Interviewer: The target is RNA polymerase subunit sigma-24 from Acidobacteriota.

Target sequence: MPDDDAVVLARLREGDEDAFATLIRRYEPKLRVYVGGIVSVEEEARDLVQETFIRAWRHLDQYDTQFRFSTWLFRIAHNIAIDHLRRRRQPTISLDLGEDGEGEGMRLDPADPRRGPLGELANRELALALAREIERLPPSYRELVRLRHLVGLSYNEIAELKELPLGTVKNKLFRAHSVLRETLGHYLGQLGGLG

Starting binder sequence: PSPMEIKFALLRELHAILTVLAKSREMDATDETDAVLDRGLSLFFKFLLSPVDLEATRREVDALRTEMERLAPEAARAGRGRGGRR

Co-folded model of the target and the binder:
Amino acid sequence: MPDDDAVVLARLREGDEDAFATLIRRYEPKLRVYVGGIVSVEEEARDLVQETFIRAWRHLDQYDTQFRFSTWLFRIAHNIAIDHLRRRRQPTISLDLGEDGEGEGMRLDPADPRRGPLGELANRELALALAREIERLPPSYRELVRLRHLVGLSYNEIAELKELPLGTVKNKLFRAHSVLRETLGHYLGQLGGLG
Amino acid sequence: PSPMEIKFALLRELHAILTVLAKSREMDATDETDAVLDRGLSLFFKFLLSPVDLEATRREVDALRTEMERLAPEAARAGRGRGGRR
Repeated sequence: MPDDDAVVLARLREGDEDAFATLIRRYEPKLRVYVGGIVSVEEEARDLVQETFIRAWRHLDQYDTQFRFSTWLFRIAHNIAIDHLRRRRQPTISLDLGEDGEGEGMRLDPADPRRGPLGELANRELALALAREIERLPPSYRELVRLRHLVGLSYNEIAELKELPLGTVKNKLFRAHSVLRETLGHYLGQLGGLG
Repeated sequence: PSPMEIKFALLRELHAILTVLAKSREMDATDETDAVLDRGLSLFFKFLLSPVDLEATRREVDALRTEMERLAPEAARAGRGRGGRR
């Protein structure tokens, strides 16, 4: 995976502009989840991810190859998303009524449209319970869980992005997982009984 | 059994496997135990967040159980006896 980015970037530097599409396909889904966790509105997240790639393309010669491409790209996305939130809060009187109860960011919708109604309802309740328990974690643990399991970054990518030792990332995720496993066990016991 | 009943049975089985692996990790944190635990948690999130092939998921759960039994044979036996936990 990391060597795949270096190969794609080398092709891009040699004038193969189609190589950038590979980076978009690789990272766009991850960036949508990441930015969606910051801005909470899917259409805004999609637009900000597009802006992220435009800026990355425009400034590609400034990418420092000491760092992973994902680190550089996610930092651009972060800055764009934070700037967007600041503009949304400041300038004009926005009606904040719609965002007062919206802080969780990620929409957990693991639906299969062809499922039966009763089974679909139970699965949605479990996904919502998981989302709520993730939101109750201390902020640093919550961020790591989202990066690892919702965004899909590797431990090494997370460690570089967050400037944490790899062991710290592993230990914090282990602690967060212990809390989540306990909660999920209660829900699964409540739903299941003998099975 | 319905596909959703199969899904929840698999989720309960995966949760039990993860519980055993977590106990093993607390006793002796190794890179291999961390990797298998991470695989299992990633499968659990994938299973919740997206449409899944139940047969493929069964195979992945069985593979994880095999890894759990290799890494933590004593804890695997204790984990199955949940009613007599302490």

Designer: All structures and binding effects here are computed predictions, not measurements.

Interviewer: The first variant puts Lys7Arg, Arg12Tyr and His15Arg in the binder's first helix. Lys7 hydrogen-bonds to target Asn123, Arg12 grazes the target's C-terminal end, and His15 lies against target Arg181, Gly185 and Leu188. Does the binder become less sticky?

Designer: Yes, it is predicted to be far less sticky. No reliable bound structure emerges. Larger side chains may crowd this face, but none can be blamed alone.

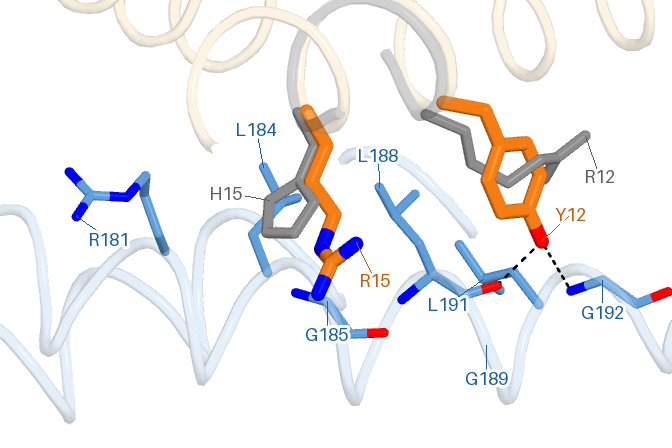
His15Arg and Arg12Tyr near target Arg181, Gly185 and Leu188, with old side chains gray, new ones orange and target residues blue. In every panel, a dashed line is a polar contact in that particular model; the text counts only contacts that most of the models share.

Interviewer: Binder Phe8 rests against target Ala122, Leu188 and Leu191, while Pro73, in the fourth helix, has no lasting contact. Is Phe8Ile with Pro73Ala bad news for binding?

Designer: Neither good nor bad: predicted binding is about the same, so the starting design stays. Ile8 retains only target Leu191, suggesting that the ring's wider reach is dispensable.

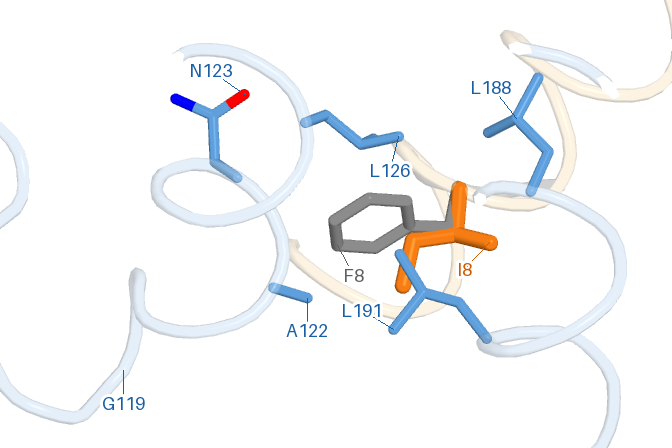
Phe8Ile beside target Ala122, Leu188 and Leu191.

Interviewer: Leu18 brushes target Arg181, Phe45 in the second helix sits against target Leu130 and His149, and loop residue Ser50 has no stable partner. Leu18Ser, Phe45His and Ser50Met: keep or toss?

Designer: Toss; predicted binding worsens. His45 keeps both neighbors and Ser18 still brushes the target, but binder Leu11 loses target Leu188. A more polar ring may suit this largely hydrophobic patch poorly.

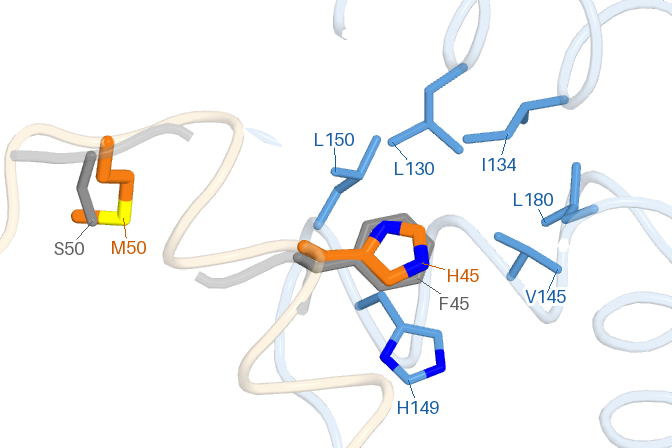
Phe45His and Ser50Met, with target Leu130, His149 and Leu150.

Interviewer: Lys7Ser shortens the side chain that reaches target Asn123, and Phe45Leu removes the ring beside target Leu130 and His149. Is this variant less sticky?

Designer: Yes, less sticky in the prediction. Ser7 has no lasting contact, Leu45 adds target Leu150, and the binder shifts, losing the hydrogen bond from His15 to the backbone of target Arg181. Either mutation could cause that shift.

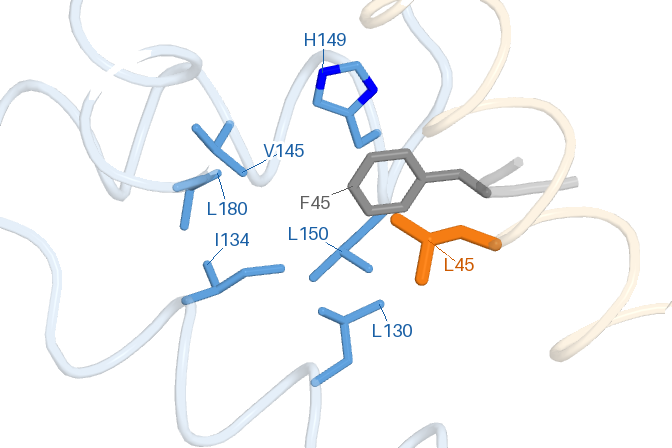
Phe45Leu among target Leu130, His149 and Leu150.

Interviewer: Ala22 in the first helix touches target Phe174, and Ser42 in the second hydrogen-bonds to target Arg148. Are Ala22Gln and Ser42Gln bad news?

Designer: Yes, bad news for computed binding. Gln22 hydrogen-bonds to the backbone of target Phe174, and Gln42 to target His149. However, the bond from position 42 to target Arg148 goes, and binder Glu26 leaves target Phe174. Longer side chains may disturb an already close fit.

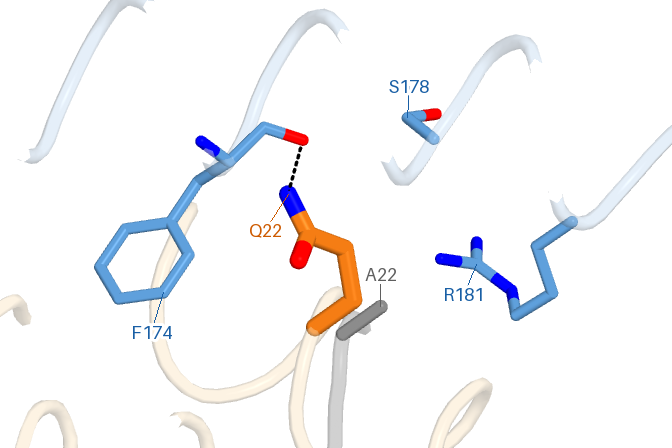
Ala22Gln beside target Phe174, Ser178 and Arg181.

Interviewer: Arg12 skims target Leu188, Leu18 skims target Arg181, and Phe45 meets target Leu130 and His149. Keep or toss Arg12Glu, Leu18Ile and Phe45Ile?

Designer: Toss; modelled binding weakens. Ile18 settles against target Arg181 and Ile45 keeps both partners, but binder Leu11 loses target Leu188. Isoleucine may fill the ring's space poorly, though the charge reversal at 12 could also matter.

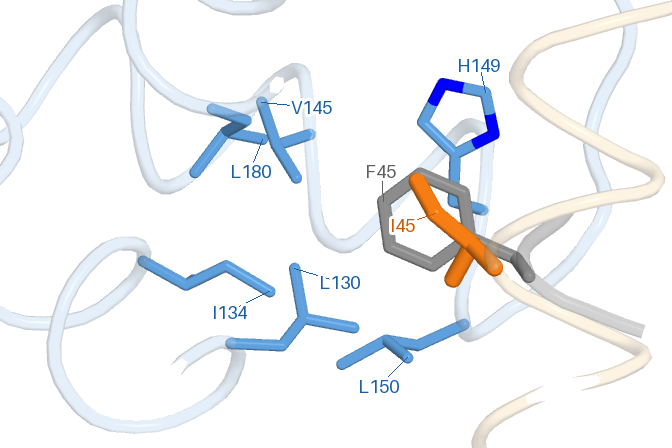
Phe45Ile near target Leu130, Val145 and His149.

Interviewer: Thr19 lightly touches target Arg181, Glu26 leans on target Phe174, and loop residue Pro51 has no stable contact. Do Thr19Asp, Glu26Ile and Pro51Lys make the binder less sticky?

Designer: No, it is predicted to be about equally sticky, and they are not carried forward. Ile26 still meets target Phe174, so that contact apparently needs no charge. Asp19 and Lys51 only graze target Arg181 and Asp109, respectively.

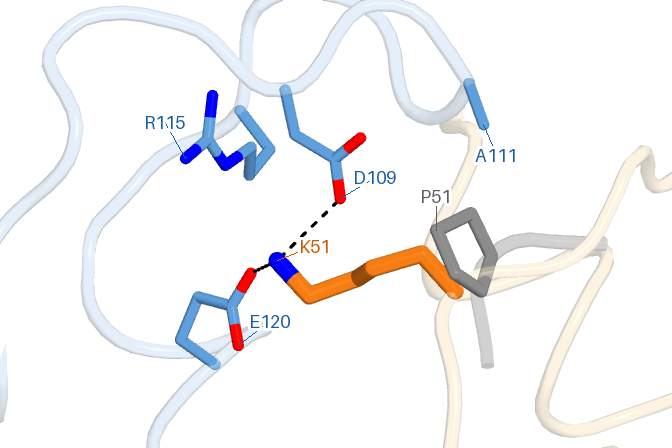
Pro51Lys near target Asp109, Arg115 and Glu120.

Interviewer: Phe8Leu trims the residue against target Ala122, Leu188 and Leu191, while Ala22Phe enlarges the one against target Phe174. Is that bad news?

Designer: Yes, predicted binding is worse. Phe22 spreads across target Phe174, His177, Ser178 and Arg181, but Leu8 hardly reaches target Leu191, and binder Lys7 loses its hydrogen bond. Bulk at 22 may loosen the helix's other end, although Leu8 could be responsible too.

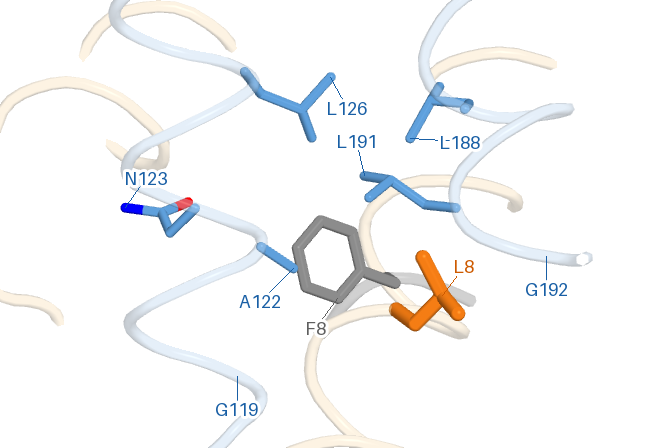
Phe8Leu beside target Ala122, Leu188 and Leu191.

Interviewer: Met4, early in the first helix, touches target Gly119, and Ala22 touches target Phe174. Met4Glu with Ala22Tyr: keep or toss?

Designer: Toss; computed binding falls. Glu4 keeps its neighbor, while Tyr22 hydrogen-bonds to the backbone of target Phe174 and reaches target Ser178 and Arg181. Binder Glu26 again loses its contact, which fits crowding at 22.

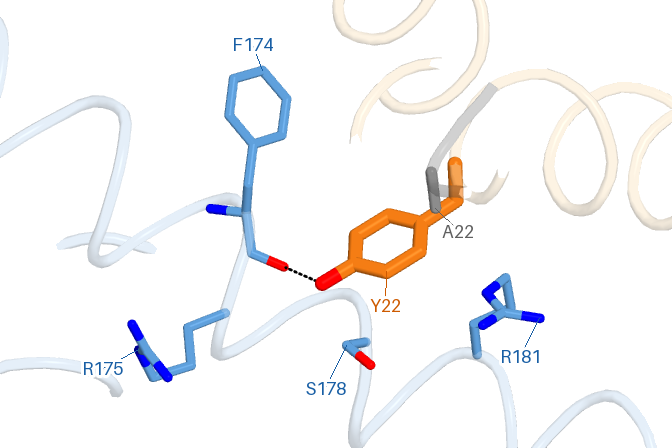
Ala22Tyr beside target Phe174, Ser178 and Arg181.

Interviewer: Leu18 grazes target Arg181. In the second helix, Asp34 grazes target Lys170 and Phe44 rests on target Leu184. Is the binder less sticky with Leu18Glu, Asp34Gly and Phe44Leu?

Designer: Yes, far less sticky, by prediction. Leu44 keeps its partner, but Gly34 has none, binder Arg25 loses its hydrogen bond to target Asn171, and binder Glu26 leaves target Phe174. Glycine may destabilize the helix, while the other mutations remove hydrophobic bulk.

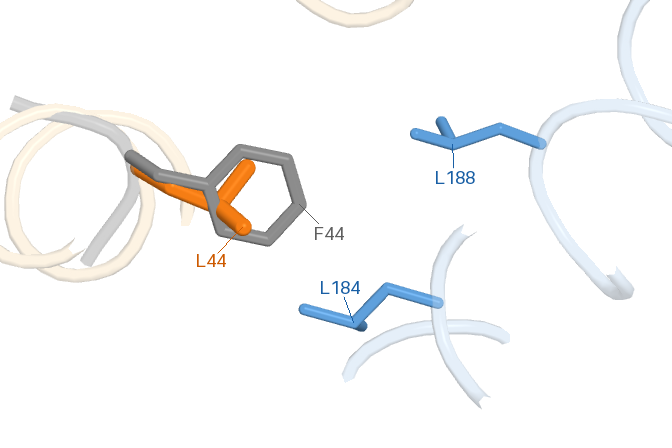
Phe44Leu beside target Leu184 and Leu188.

Interviewer: Also in the second helix, Leu41 lies against target His177, and Phe47 makes no lasting contact. Are Leu41Gln and Phe47Met bad news?

Designer: No, good news: predicted binding improves, making this the best design so far. Gln41 keeps target His177 and hydrogen-bonds to target Arg181, Met47 brushes target Leu126, and binder Phe45 gains target His177 and Leu180. An amide plausibly suits the polar neighbors of position 41, though the two mutations' effects cannot be separated.

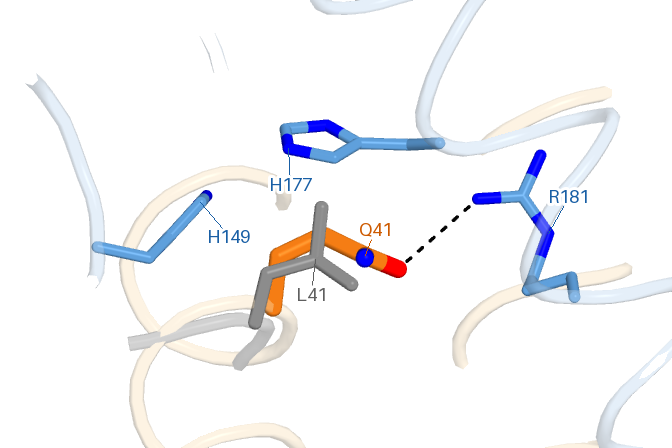
Leu41Gln among target His149, His177 and Arg181.

Interviewer: In that design, Glu5 has no stable partner, Phe8 touches target Leu126 and Leu191, and Leu48 touches target Leu126 and Leu130. Keep or toss Glu5Tyr, Phe8Ile and Leu48Met?

Designer: Keep; modelled binding improves, and all three join the best design so far. Tyr5 reaches target Gly195, Ile8 retains target Leu191, and binder Arg12 settles onto target Leu188. Met48 preserves both leucine contacts and a backbone hydrogen bond with target Ala127. The earlier variant containing Phe8Ile was neutral, so the added ring or the flexible methionine may be helping, but neither is isolated.

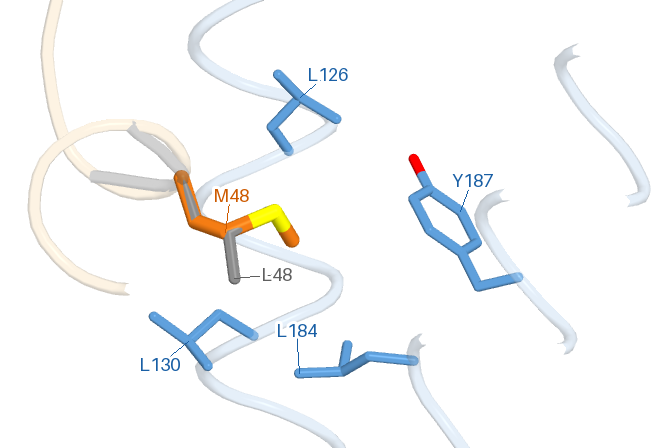
Leu48Met near target Leu126, Leu130 and Tyr187.

Interviewer: Phe45 now nestles among target Leu130, Val145, His149 and Leu180, while Asp34 skims target Lys170. Do Asp34Glu and Phe45Glu make the binder less sticky?

Designer: Yes, far less sticky in the prediction, with no dependable bound arrangement. Burying a negative charge in a mostly hydrophobic pocket is the likely cost.

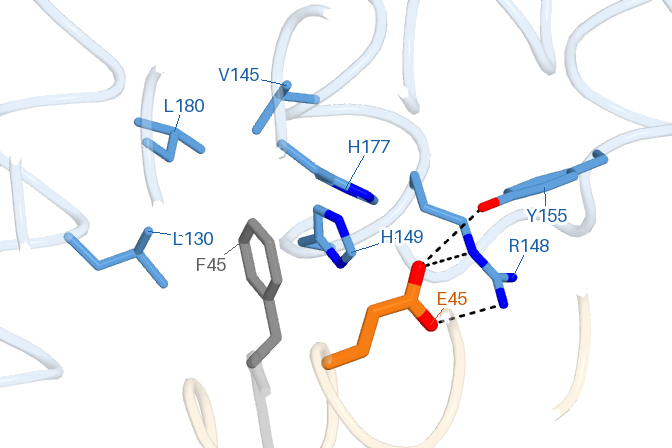
Phe45Glu among target Leu130, Val145, His149 and Leu180.

Interviewer: Arg12 lies against target Leu188 and hydrogen-bonds to its backbone, and Met48 meets target Leu126, Ala127 and Leu130. Is Arg12His with Met48Asn bad news?

Designer: Yes, bad news for expected binding. His12 preserves both interactions, but Asn48 retains only target Leu130, and binder Tyr5 loses target Gly195. A short polar side chain probably covers those leucines poorly.

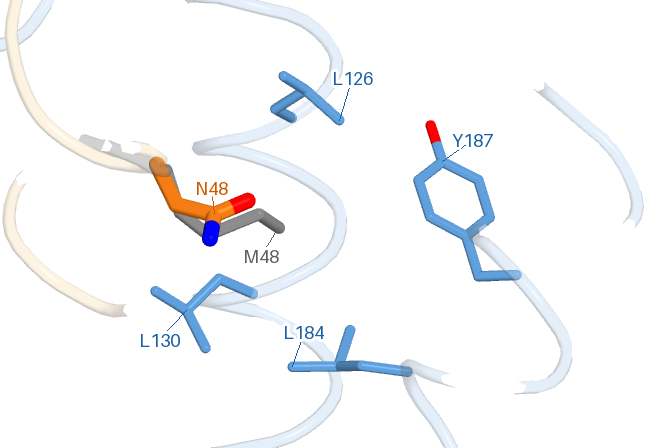
Met48Asn near target Leu126 and Leu130.

Interviewer: Arg12 holds target Leu188, Ala22 and Arg25 both touch target Phe174, and Arg25 hydrogen-bonds to target Asn171. Arg12Met, Ala22Trp and Arg25Met: keep or toss?

Designer: Toss; predicted binding worsens greatly. The methionines keep the packing but lose the hydrogen bonds. Trp22 adds target Arg181, while binder Asp31 loses its salt bridge to target Lys170. Lost polar links and crowding may both contribute.

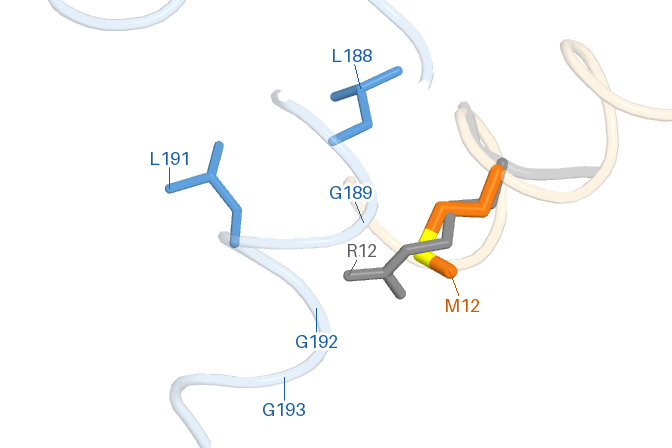
Arg12Met beside target Leu188, Gly189 and Gly192.

Interviewer: Tyr5 rests on target Gly195, and Phe45 occupies the pocket around target Leu130. Is the binder less sticky with Tyr5Arg and Phe45Glu?

Designer: Yes, computed stickiness drops sharply, and the binder has no convincing placement. Both variants containing Phe45Glu fare this way, which strengthens the inference that the pocket rejects a carboxylate.

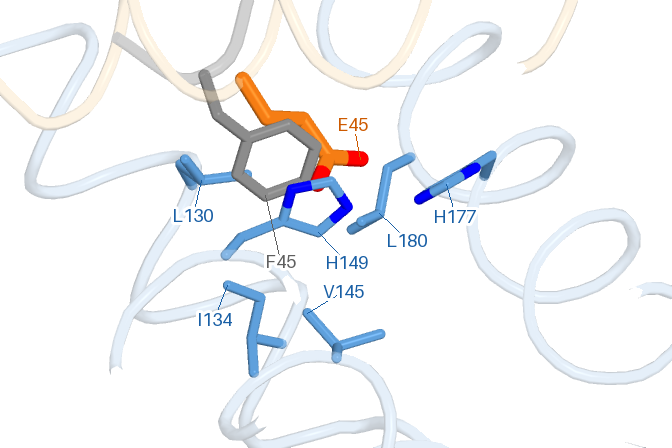
Phe45Glu near target Leu130, Ile134, Val145 and Leu180.

Interviewer: Leu18 brushes target Arg181, Asp38 forms a salt bridge with target Arg148 and a hydrogen bond with target Tyr155, and Phe45 fills its pocket. Are Leu18Val, Asp38Glu and Phe45Leu bad news?

Designer: Yes, predicted binding is weaker. Val18 rests against target Arg181 and Glu38 keeps the polar links, but Leu45 loses target Val145 and Leu180, and binder Asp31 loses its salt bridge. Leucine seems to underfill the pocket.

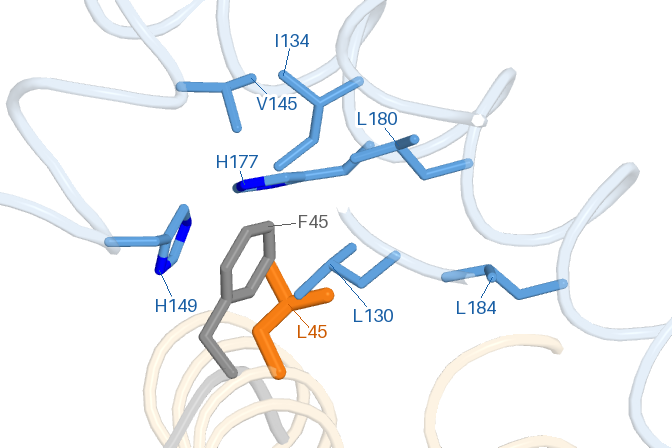
Phe45Leu among target Leu130, Val145, His149 and Leu180.

Interviewer: Which design is best overall?

Designer: The one carrying Glu5Tyr, Phe8Ile, Leu41Gln, Phe47Met and Leu48Met. It is predicted to bind far better than the start, with a confidently modelled interface.

Its sequence: PSPMYIKIALLRELHAILTVLAKSREMDATDETDAVLDRGQSLFFKMMLSPVDLEATRREVDALRTEMERLAPEAARAGRGRGGRR

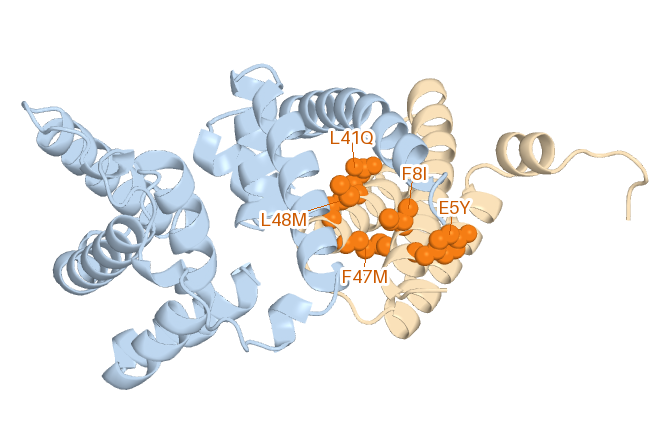
The whole final complex, with the target pale blue, the binder pale orange and side chains that differ from the start as orange spheres.

Interviewer: What does this target want from a binder?

Designer: The predictions favor two helices that combine hydrophobic packing with polar links. Binder Phe45 fills the pocket of target Leu130, Val145, His149 and Leu180, supported by Phe44, Met48 and Leu49. On the first helix, nonpolar Met4, Ile8 and Leu11 cover target leucines, and Tyr5 reaches the target's end.

The favored polar pairs, binder first, are Lys7 with Asn123, Arg25 with Asn171, Asp31 with Lys170, Asp38 with Arg148 and Tyr155, and Gln41 with Arg181. Binder Arg12 and His15 hydrogen-bond to the target's backbone.

The predictions argue against replacing Phe45, especially with glutamate, enlarging Ala22 beside target Phe174, or putting a short polar residue at 48. These are inferences, since every variant combines mutations. Extra contacts alone are not enough: each larger residue at 22 makes new ones, yet each of those variants is predicted to bind worse.